# Mutating a nanobody against the molybdopterin synthase subunit MoaD

The starting design is a 126-residue nanobody that sits with all three CDR loops against a largely helical face of MoaD, a molybdopterin synthase subunit from Alphaproteobacteria. Nothing here was measured: structures and binding effects alike are computational predictions.

Target sequence: MKVKFHTWLKTKTGCAEEDIDRPADVRTIADLTGFLAERHAEAAPLFAMPQALRYVIDRRYVDADHELSPSDVVEIYPPVTGG

Starting nanobody: EVQLVESGGGLVQPGGSLRLSCAASGFTDFPYGYIHWVRRAPGKGEELVARVFPINGRTYYADSVKGRFTISADISKNTAYLQMNSLRVEDTAVYYCARAKRGASSYSYSDENFHWGQGTLVTVSS

Backbone model:
């Protein structure tokens, strides 16, 4: 699967995107954020709060409990900061 | 140097309880990564039992242990716990505490991907 980091989130991760070989027991987006926290130390406090982030798959917003498919491209946006 | 030390194993009768501990040291990021409990029974491969993400308390349990085992973490002590209730003979195994290495792209249970403890033996027998 692939993950894309948008706006200032990519500054915290140091990359705009990465390919991930998803673990079998990582079933939801919230599970994935725990994995991303391990990979991206500077972004780990954000990924520890998966409900605060916004997620897009196939141009549709999904919540953190959304179940992942093997070919998903998950686009992650940081919390809205301006009003 | 990072280290994981398991304790709390022993001999118990079916229906009994044990509490395992995993003391972590040398991790600067203990709250921000899963602690895994993995068991290995005689003649079987590694089985993920449970994992916890310490800072937010998010957990996963294998179907074989749901409702009987509870995983937790105490960040102030850099320690994770596995409370095992209603133990069965099939729970007999060596229980390992594990933590994924930084940058690992897989949760394949191996020395390449995980830091491992020494293991603690749990025997459930009449």
């Amino acid at each position: 699967m692939k993950v894309k980091f948008h706006t200032w989130l990519k500054t915290k991760t140091g990359c705009a995107e990465e390919d991930i070989d998803r673990p079998a027991d990582v079933r939801t987006i919230a599970d994935l954020t725990g994995f991303l926290a391990e990979r991206h130390a500077e972004a780990a406090p954000l990924f520890a709060m998966p409900q605060a982030l916004r997620y897009v798959i196939d141009r549709r917003y999904v919540d953190a409990d959304h179940e992942l498919s093997p070919s998903d491209v998950v686009e992650i946006y940081p919390p809205v900061t301006g009003g | 140097e990072v280290q994981l030390v398991e304790s709390g194993g022993g001999l118990v009768q079916p229906g009994g309880s044990l509490r395992l501990s995993c003391a972590a040291s040398g991790f600067t990021d203990f709250p921000y990564g899963y602690i895994h409990w993995v068991r290995r029974a005689p003649g079987k491969g590694e089985e993920l039992v449970a994992r916890v993400f310490p800072i937010n308390g998010r957990t996963y349990y294998a179907d074989s242990v749901k409702g009987r085992f509870t995983i937790s973490a105490d960040i102030s002590k850099n320690t994770a716990y596995l409370q095992m209730n209603s133990l069965r003979v099939e729970d007999t195994a060596v229980y390992y505490c594990a933590r994924a290495k930084r940058g690992a792209s897989s949760y394949s249970y191996s020395d390449e991907n995980f830091h491992w403890g020494q293991g603690t033996l749990v025997t459930v027998s009449s």

Numbering runs sequentially along each chain and follows no antibody scheme. In CDR1, Tyr32 rests on target Ala44, Pro45 and Ala48, and Tyr34 on target Gly34 and Glu38. CDR2 lays Phe53 over target Gly34, Ala37 and Ala48, while its Arg51, Asn56 and Arg58 make polar contacts. Binder Leu48 and Tyr60 lie against target Asp25, and CDR3 reaches the region around target Pro23, Phe35, Glu38 and Arg39. Each round makes one mutation in the template, meaning the best design so far.

1. R102K replaces a CDR3 arginine that lies against target Glu38 and hydrogen-bonds to the backbone of Ala37 and Glu38. The mutation is predicted to be neutral, and the template stays. Lysine finds no lasting partner, and binder Tyr32 loses contact with target Pro45, so these interactions seem to contribute little.

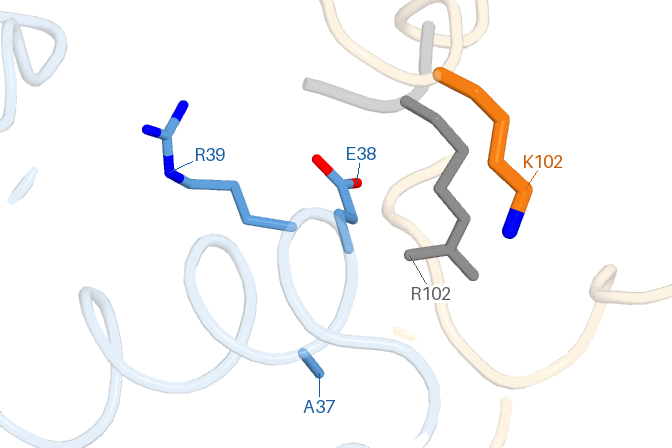
R102K beside target Ala37, Glu38 and Arg39, with the old side chain gray, the new one orange and target residues blue. These views use one predicted model apiece and draw its polar contacts as dashes; a bond that most other predictions lack is treated as absent in the text.

2. S105M changes a CDR3 serine that has no persistent contact with the target. Predicted affinity is about the same, and serine is retained. Methionine only grazes target Arg39, probably burying too little surface to matter.

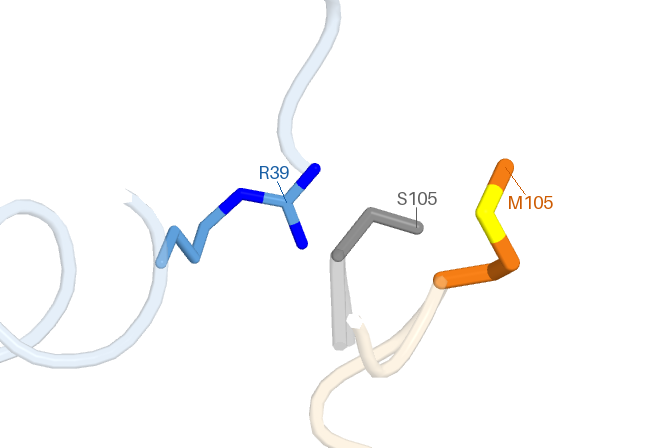
S105M near target Arg39, with the old binder superposed on the new pose.

3. A100I enlarges a CDR3 alanine that only just reaches target Glu38. Predicted affinity increases, and this design becomes the template. Isoleucine packs against Glu38, plausibly filling space that the methyl group leaves empty.

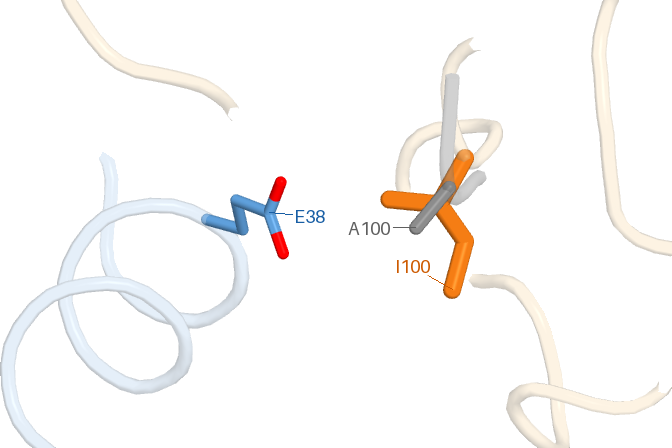
A100I with target Glu38.

4. N56D puts an acid in place of the CDR2 asparagine that hydrogen-bonds to the backbone of target Ala48. This is predicted to be strongly deleterious and is discarded. No reliable bound pose emerges. If the amide donates its hydrogen bond to a backbone carbonyl, aspartate would have the shape for that site but no donor to offer.

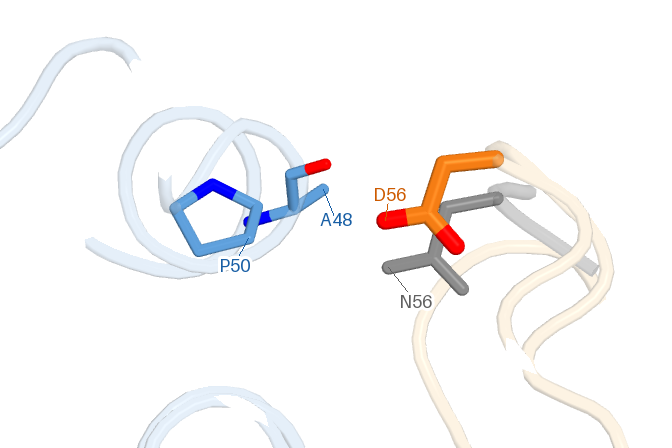
N56D with target Ala48 and Pro50.

5. I100P exchanges the new isoleucine, which rests on target Glu38, for proline. Predicted affinity decreases sharply, so Ile100 stays. The nanobody can no longer be placed with confidence. Proline restricts the backbone and removes its amide hydrogen, which may distort the base of CDR3.

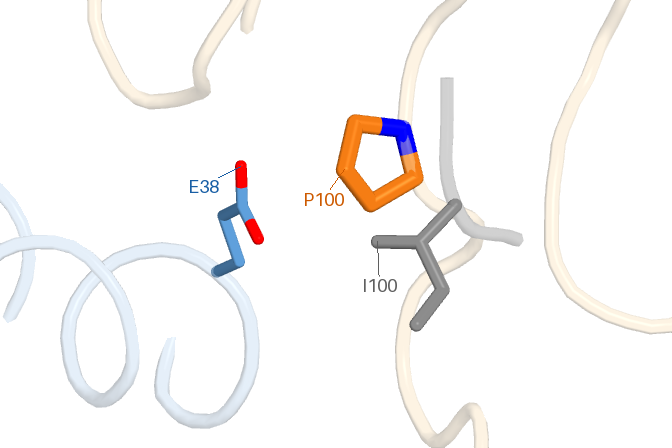
I100P with target Glu38.

6. R102K returns, now in the Ile100 template, where the arginine hydrogen-bonds to the backbone of target Glu38. Again predicted affinity hardly moves, and arginine is kept. Lysine makes no stable contact, reinforcing the impression that this bond is dispensable.

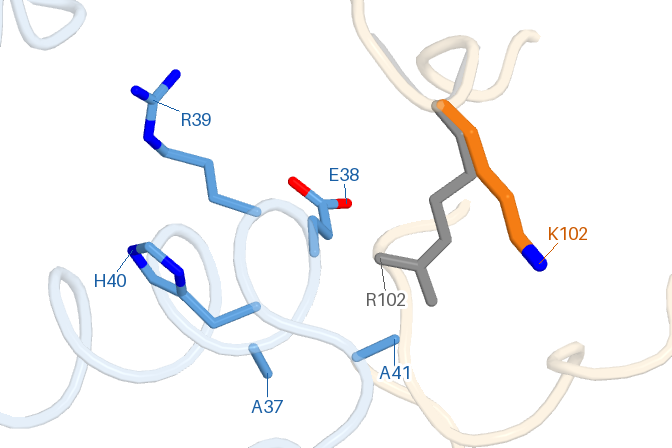
R102K alongside target residues Ala37 through Ala41.

7. R58S shortens a CDR2 arginine that hydrogen-bonds to target Thr28, lies on Ala30 and forms a salt bridge with Asp31. The change is predicted to be deleterious and is dropped. There is no dependable pose to inspect, but a small, uncharged serine presumably cannot replace those interactions.

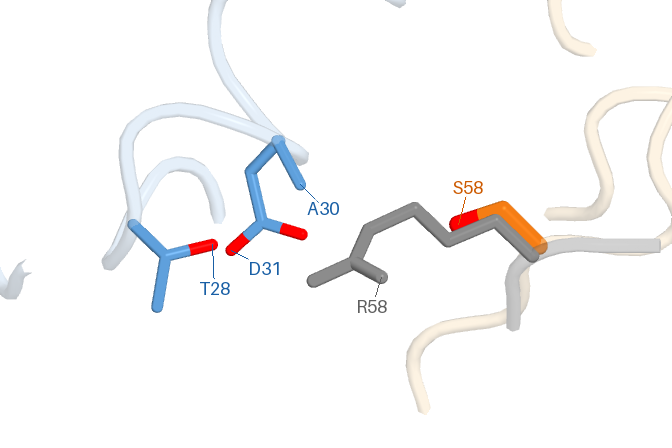
R58S with target Thr28, Ala30 and Asp31.

8. I100R introduces a positive charge where isoleucine packs against target Glu38. It is predicted to be beneficial, and Arg100 enters the template. The arginine forms a salt bridge with Glu38, and charge pairing likely suits this acidic neighbour better than hydrophobic contact alone. Elsewhere, binder Arg51 regains the salt bridge to target Asp31 that it has in the starting design, while binder Tyr34 loses a contact with target Phe35.

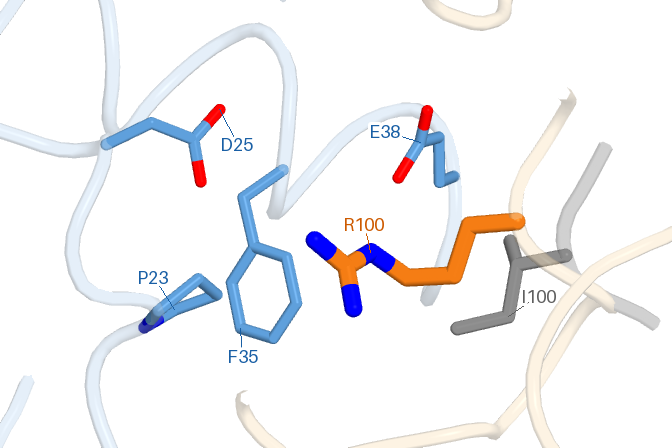
I100R with target Pro23, Asp25, Phe35 and Glu38.

9. Y107F removes the hydroxyl from a CDR3 tyrosine lying on target Asp21 and Pro23. With predicted affinity essentially unchanged, the template stands. Phenylalanine keeps both contacts and adds target Phe35, suggesting that the hydroxyl is not needed here.

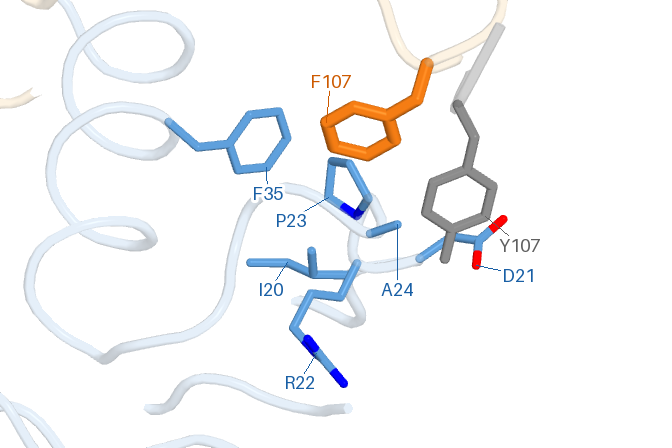
Y107F with target Ile20 through Ala24 and Phe35.

10. R58W puts a bulky aromatic in place of Arg58, which in the current template touches target Ala30 and pairs with Asp65. Predicted affinity decreases steeply, and the mutation is rejected. No convincing complex is obtained. Loss of the charge is a likely cause, and the rigid indole may also be hard to accommodate.

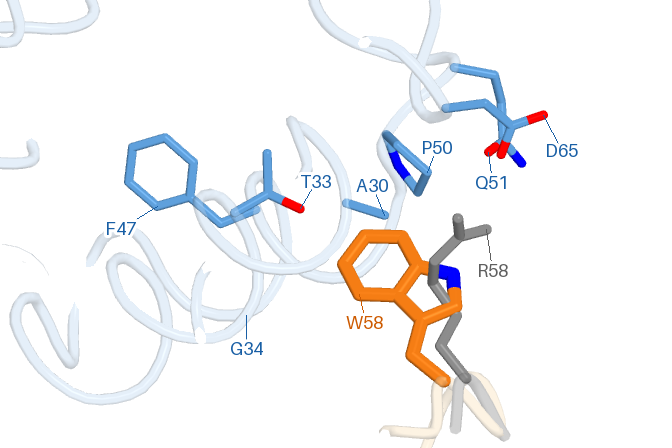
R58W among target residues including Ala30, Pro50 and Asp65.

11. N56I swaps the amide that bonds to the backbone of target Ala48 for a branched hydrocarbon. The effect is predicted to be severely deleterious, and Asn56 remains. The binding mode becomes uncertain. Isoleucine, like aspartate, has no side-chain donor, which points to the hydrogen bond as the feature that matters, although asparagine could also be supporting the loop's turn.

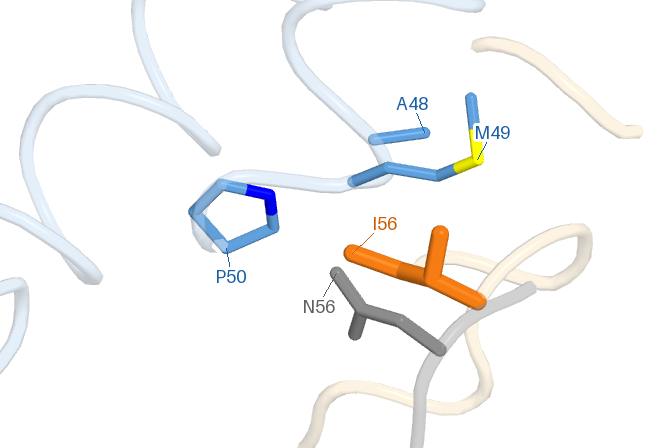
N56I with target Ala48, Met49 and Pro50.

12. S105Y places a large ring where serine now brushes target Asp21 and Arg39. This is predicted to be neutral and is not carried forward. Tyr105 hydrogen-bonds to Arg39 through its own backbone, and binder Tyr34, Tyr107 and Tyr109 pick up contacts with target Phe35, Arg39 and Pro23, respectively. The contacts do not explain why these additions bring no gain.

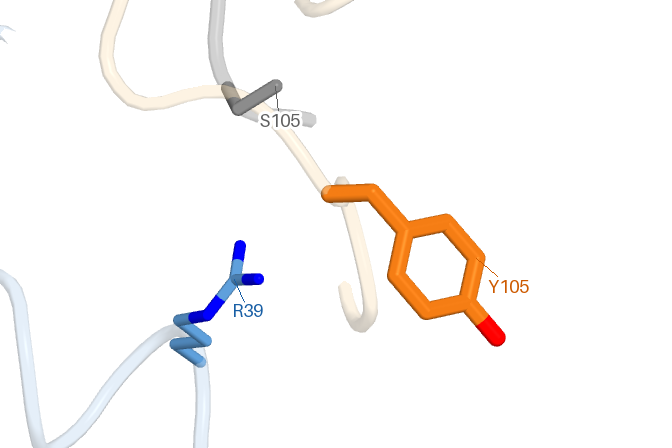
S105Y near target Arg39, with the old binder superposed on the new pose.

13. R51M replaces the CDR2 arginine that forms salt bridges with target Asp25 and Asp31 and hydrogen-bonds to the Asp25 backbone. A large decrease in predicted affinity follows, so the template keeps Arg51. The mutant has no trustworthy pose. Methionine offers much of the length but none of the charge or hydrogen-bond donors, probably leaving this acidic patch without a partner.

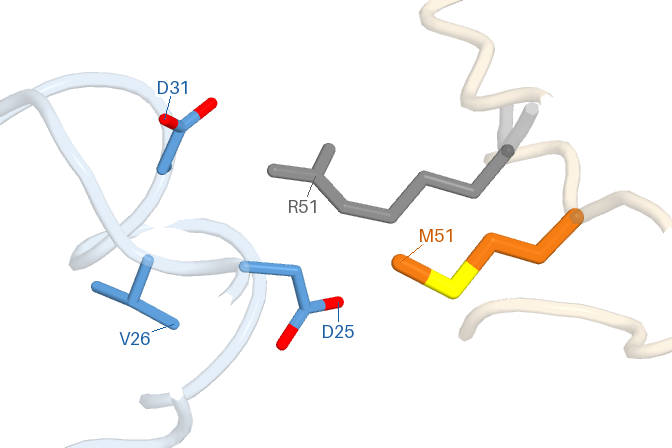
R51M with target Asp25, Val26 and Asp31.

14. Y34V trims the CDR1 tyrosine that covers target Gly34, hydrogen-bonds to the backbone of Asp31 and uses its own backbone to bond to Glu38. Predicted affinity decreases markedly, and tyrosine stays. Valine touches Gly34 and Glu38 and keeps the Glu38 bond, and binder Ile55 gains contact with target Ala48, but the Asp31 bond is gone. Glycine leaves a flat spot on a helix, which a broad ring probably covers much better than valine can.

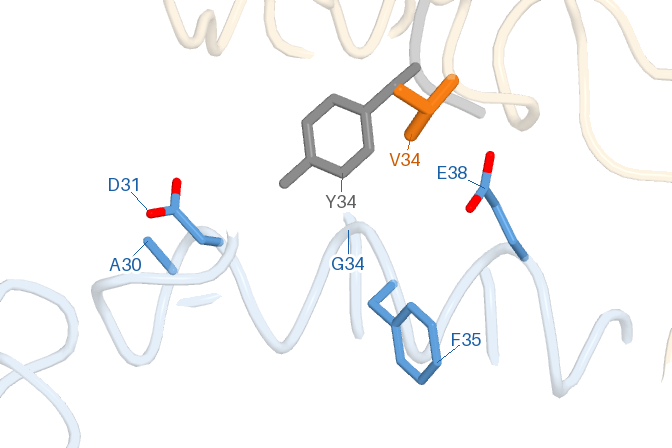
Y34V with target Asp31, Gly34, Phe35 and Glu38.

15. Y107I substitutes an aliphatic side chain for the ring resting on target Asp21 and Pro23. Predicted affinity increases, making this the new template. Isoleucine touches the same two residues, and binder Tyr60 gains contact with target Arg27. The branched shape may fit this target loop better than either aromatic ring, though the contacts alone do not settle the reason.

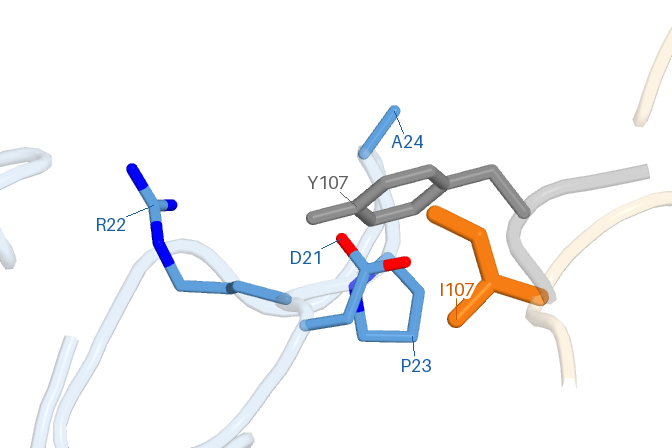
Y107I with target Asp21, Arg22, Pro23 and Ala24.

16. I55F changes a CDR2 isoleucine that makes only glancing contact with target Ala48. The mutation is predicted to be beneficial and joins the template. Phenylalanine now packs against Ala48, and its longer reach likely extends the nonpolar cover that binder Tyr32 and Phe53 already give this residue.

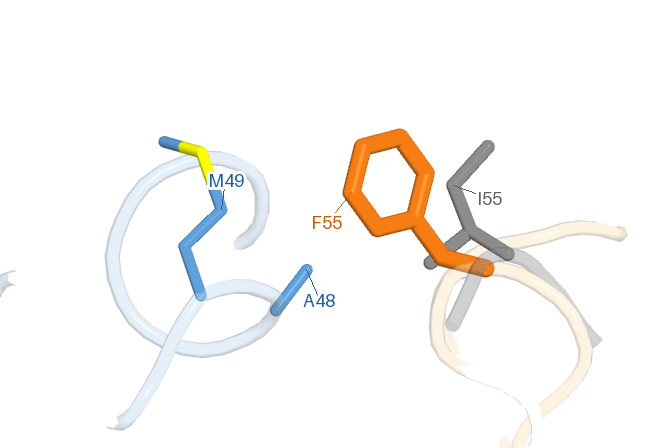
I55F with target Ala48 and Met49.

17. R58K exchanges one basic residue for another where arginine lies on target Ala30 and Pro50 and pairs with Asp65. Predicted affinity decreases greatly, and Arg58 is retained. Lysine merely skims target Thr28, Ala30 and Asp31. Binder Phe55, Arg100 and Ile107 gain packing with target Met49, Glu38 and Phe35, respectively, while binder Tyr60 loses target Arg27. Taken with serine and tryptophan, this suggests that the site needs arginine's reach and flat guanidinium group as well as its charge.

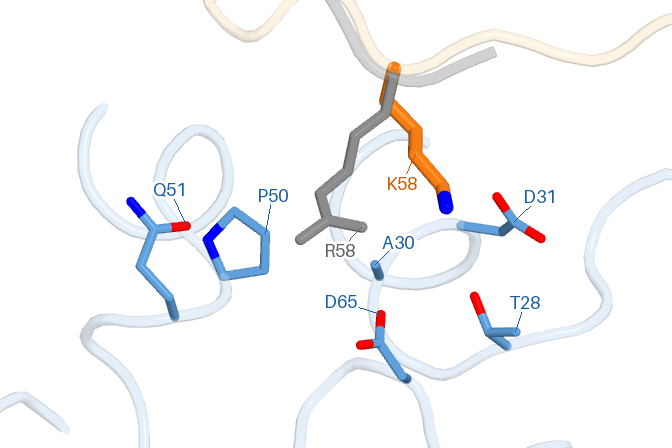
R58K with target Thr28, Ala30, Asp31, Pro50 and Asp65.

18. Y34F takes the hydroxyl off the tyrosine that sits on target Gly34 and bonds to Glu38 and the Asp31 backbone. The substitution is predicted to be neutral, leaving the template as it is. Phenylalanine loses the Asp31 bond, keeps the backbone bond to Glu38 and packs against target Gly34, Phe35 and Glu38, while binder Phe55 gains target Met49. Set against the valine result, this implies that the ring matters more than the hydroxyl.

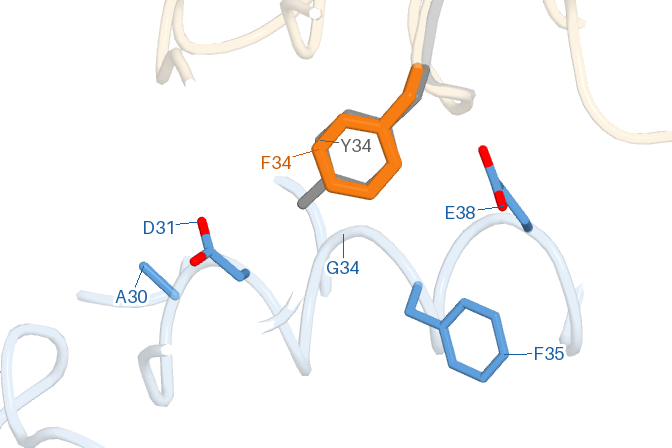
Y34F with target Asp31, Gly34, Phe35 and Glu38.

The best design overall is the template from round 16, which differs from the start by I55F, A100R and Y107I. Its predicted affinity is far higher than that of the starting nanobody, and its interface is modelled with confidence.

Final nanobody: EVQLVESGGGLVQPGGSLRLSCAASGFTDFPYGYIHWVRRAPGKGEELVARVFPFNGRTYYADSVKGRFTISADISKNTAYLQMNSLRVEDTAVYYCARRKRGASSISYSDENFHWGQGTLVTVSS

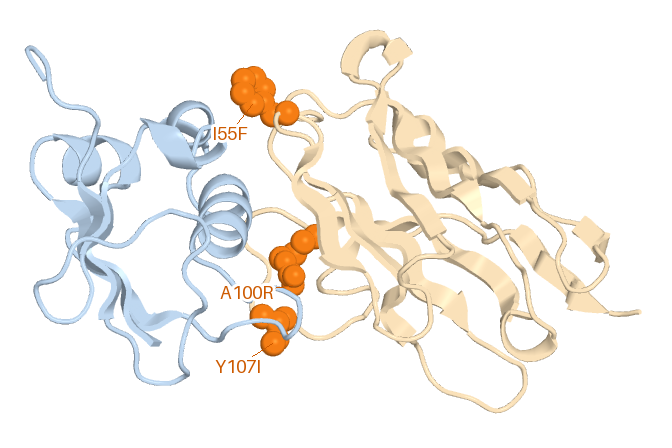
The final complex, with the target pale blue, the binder pale orange and the side chains that differ from the start shown as orange spheres.

On this face of MoaD, the predictions favor arginines opposite the acidic residues: binder Arg51 against target Asp25 and Asp31, Arg58 against target Asp65, and Arg100 against target Glu38. They also favor aromatic rings over the target's small helical residues, with tyrosine or phenylalanine at binder position 34 covering target Gly34 and phenylalanine at 55 covering target Ala48. Asparagine is preferred at binder position 56, apparently as a donor to the target backbone, and isoleucine at 107, against target Asp21 and Pro23. Binder Tyr32, Phe53 and Tyr60 also pack in the interface, but their importance is untested.

The predictions argue against removing the binder's charge at 51, its amide at 56 or its ring at 34, against proline at 100, and against replacing Arg58, even with lysine. Binder positions 102 and 105 tolerate the mutations tried but offer no predicted gain from them, even when new contacts appear.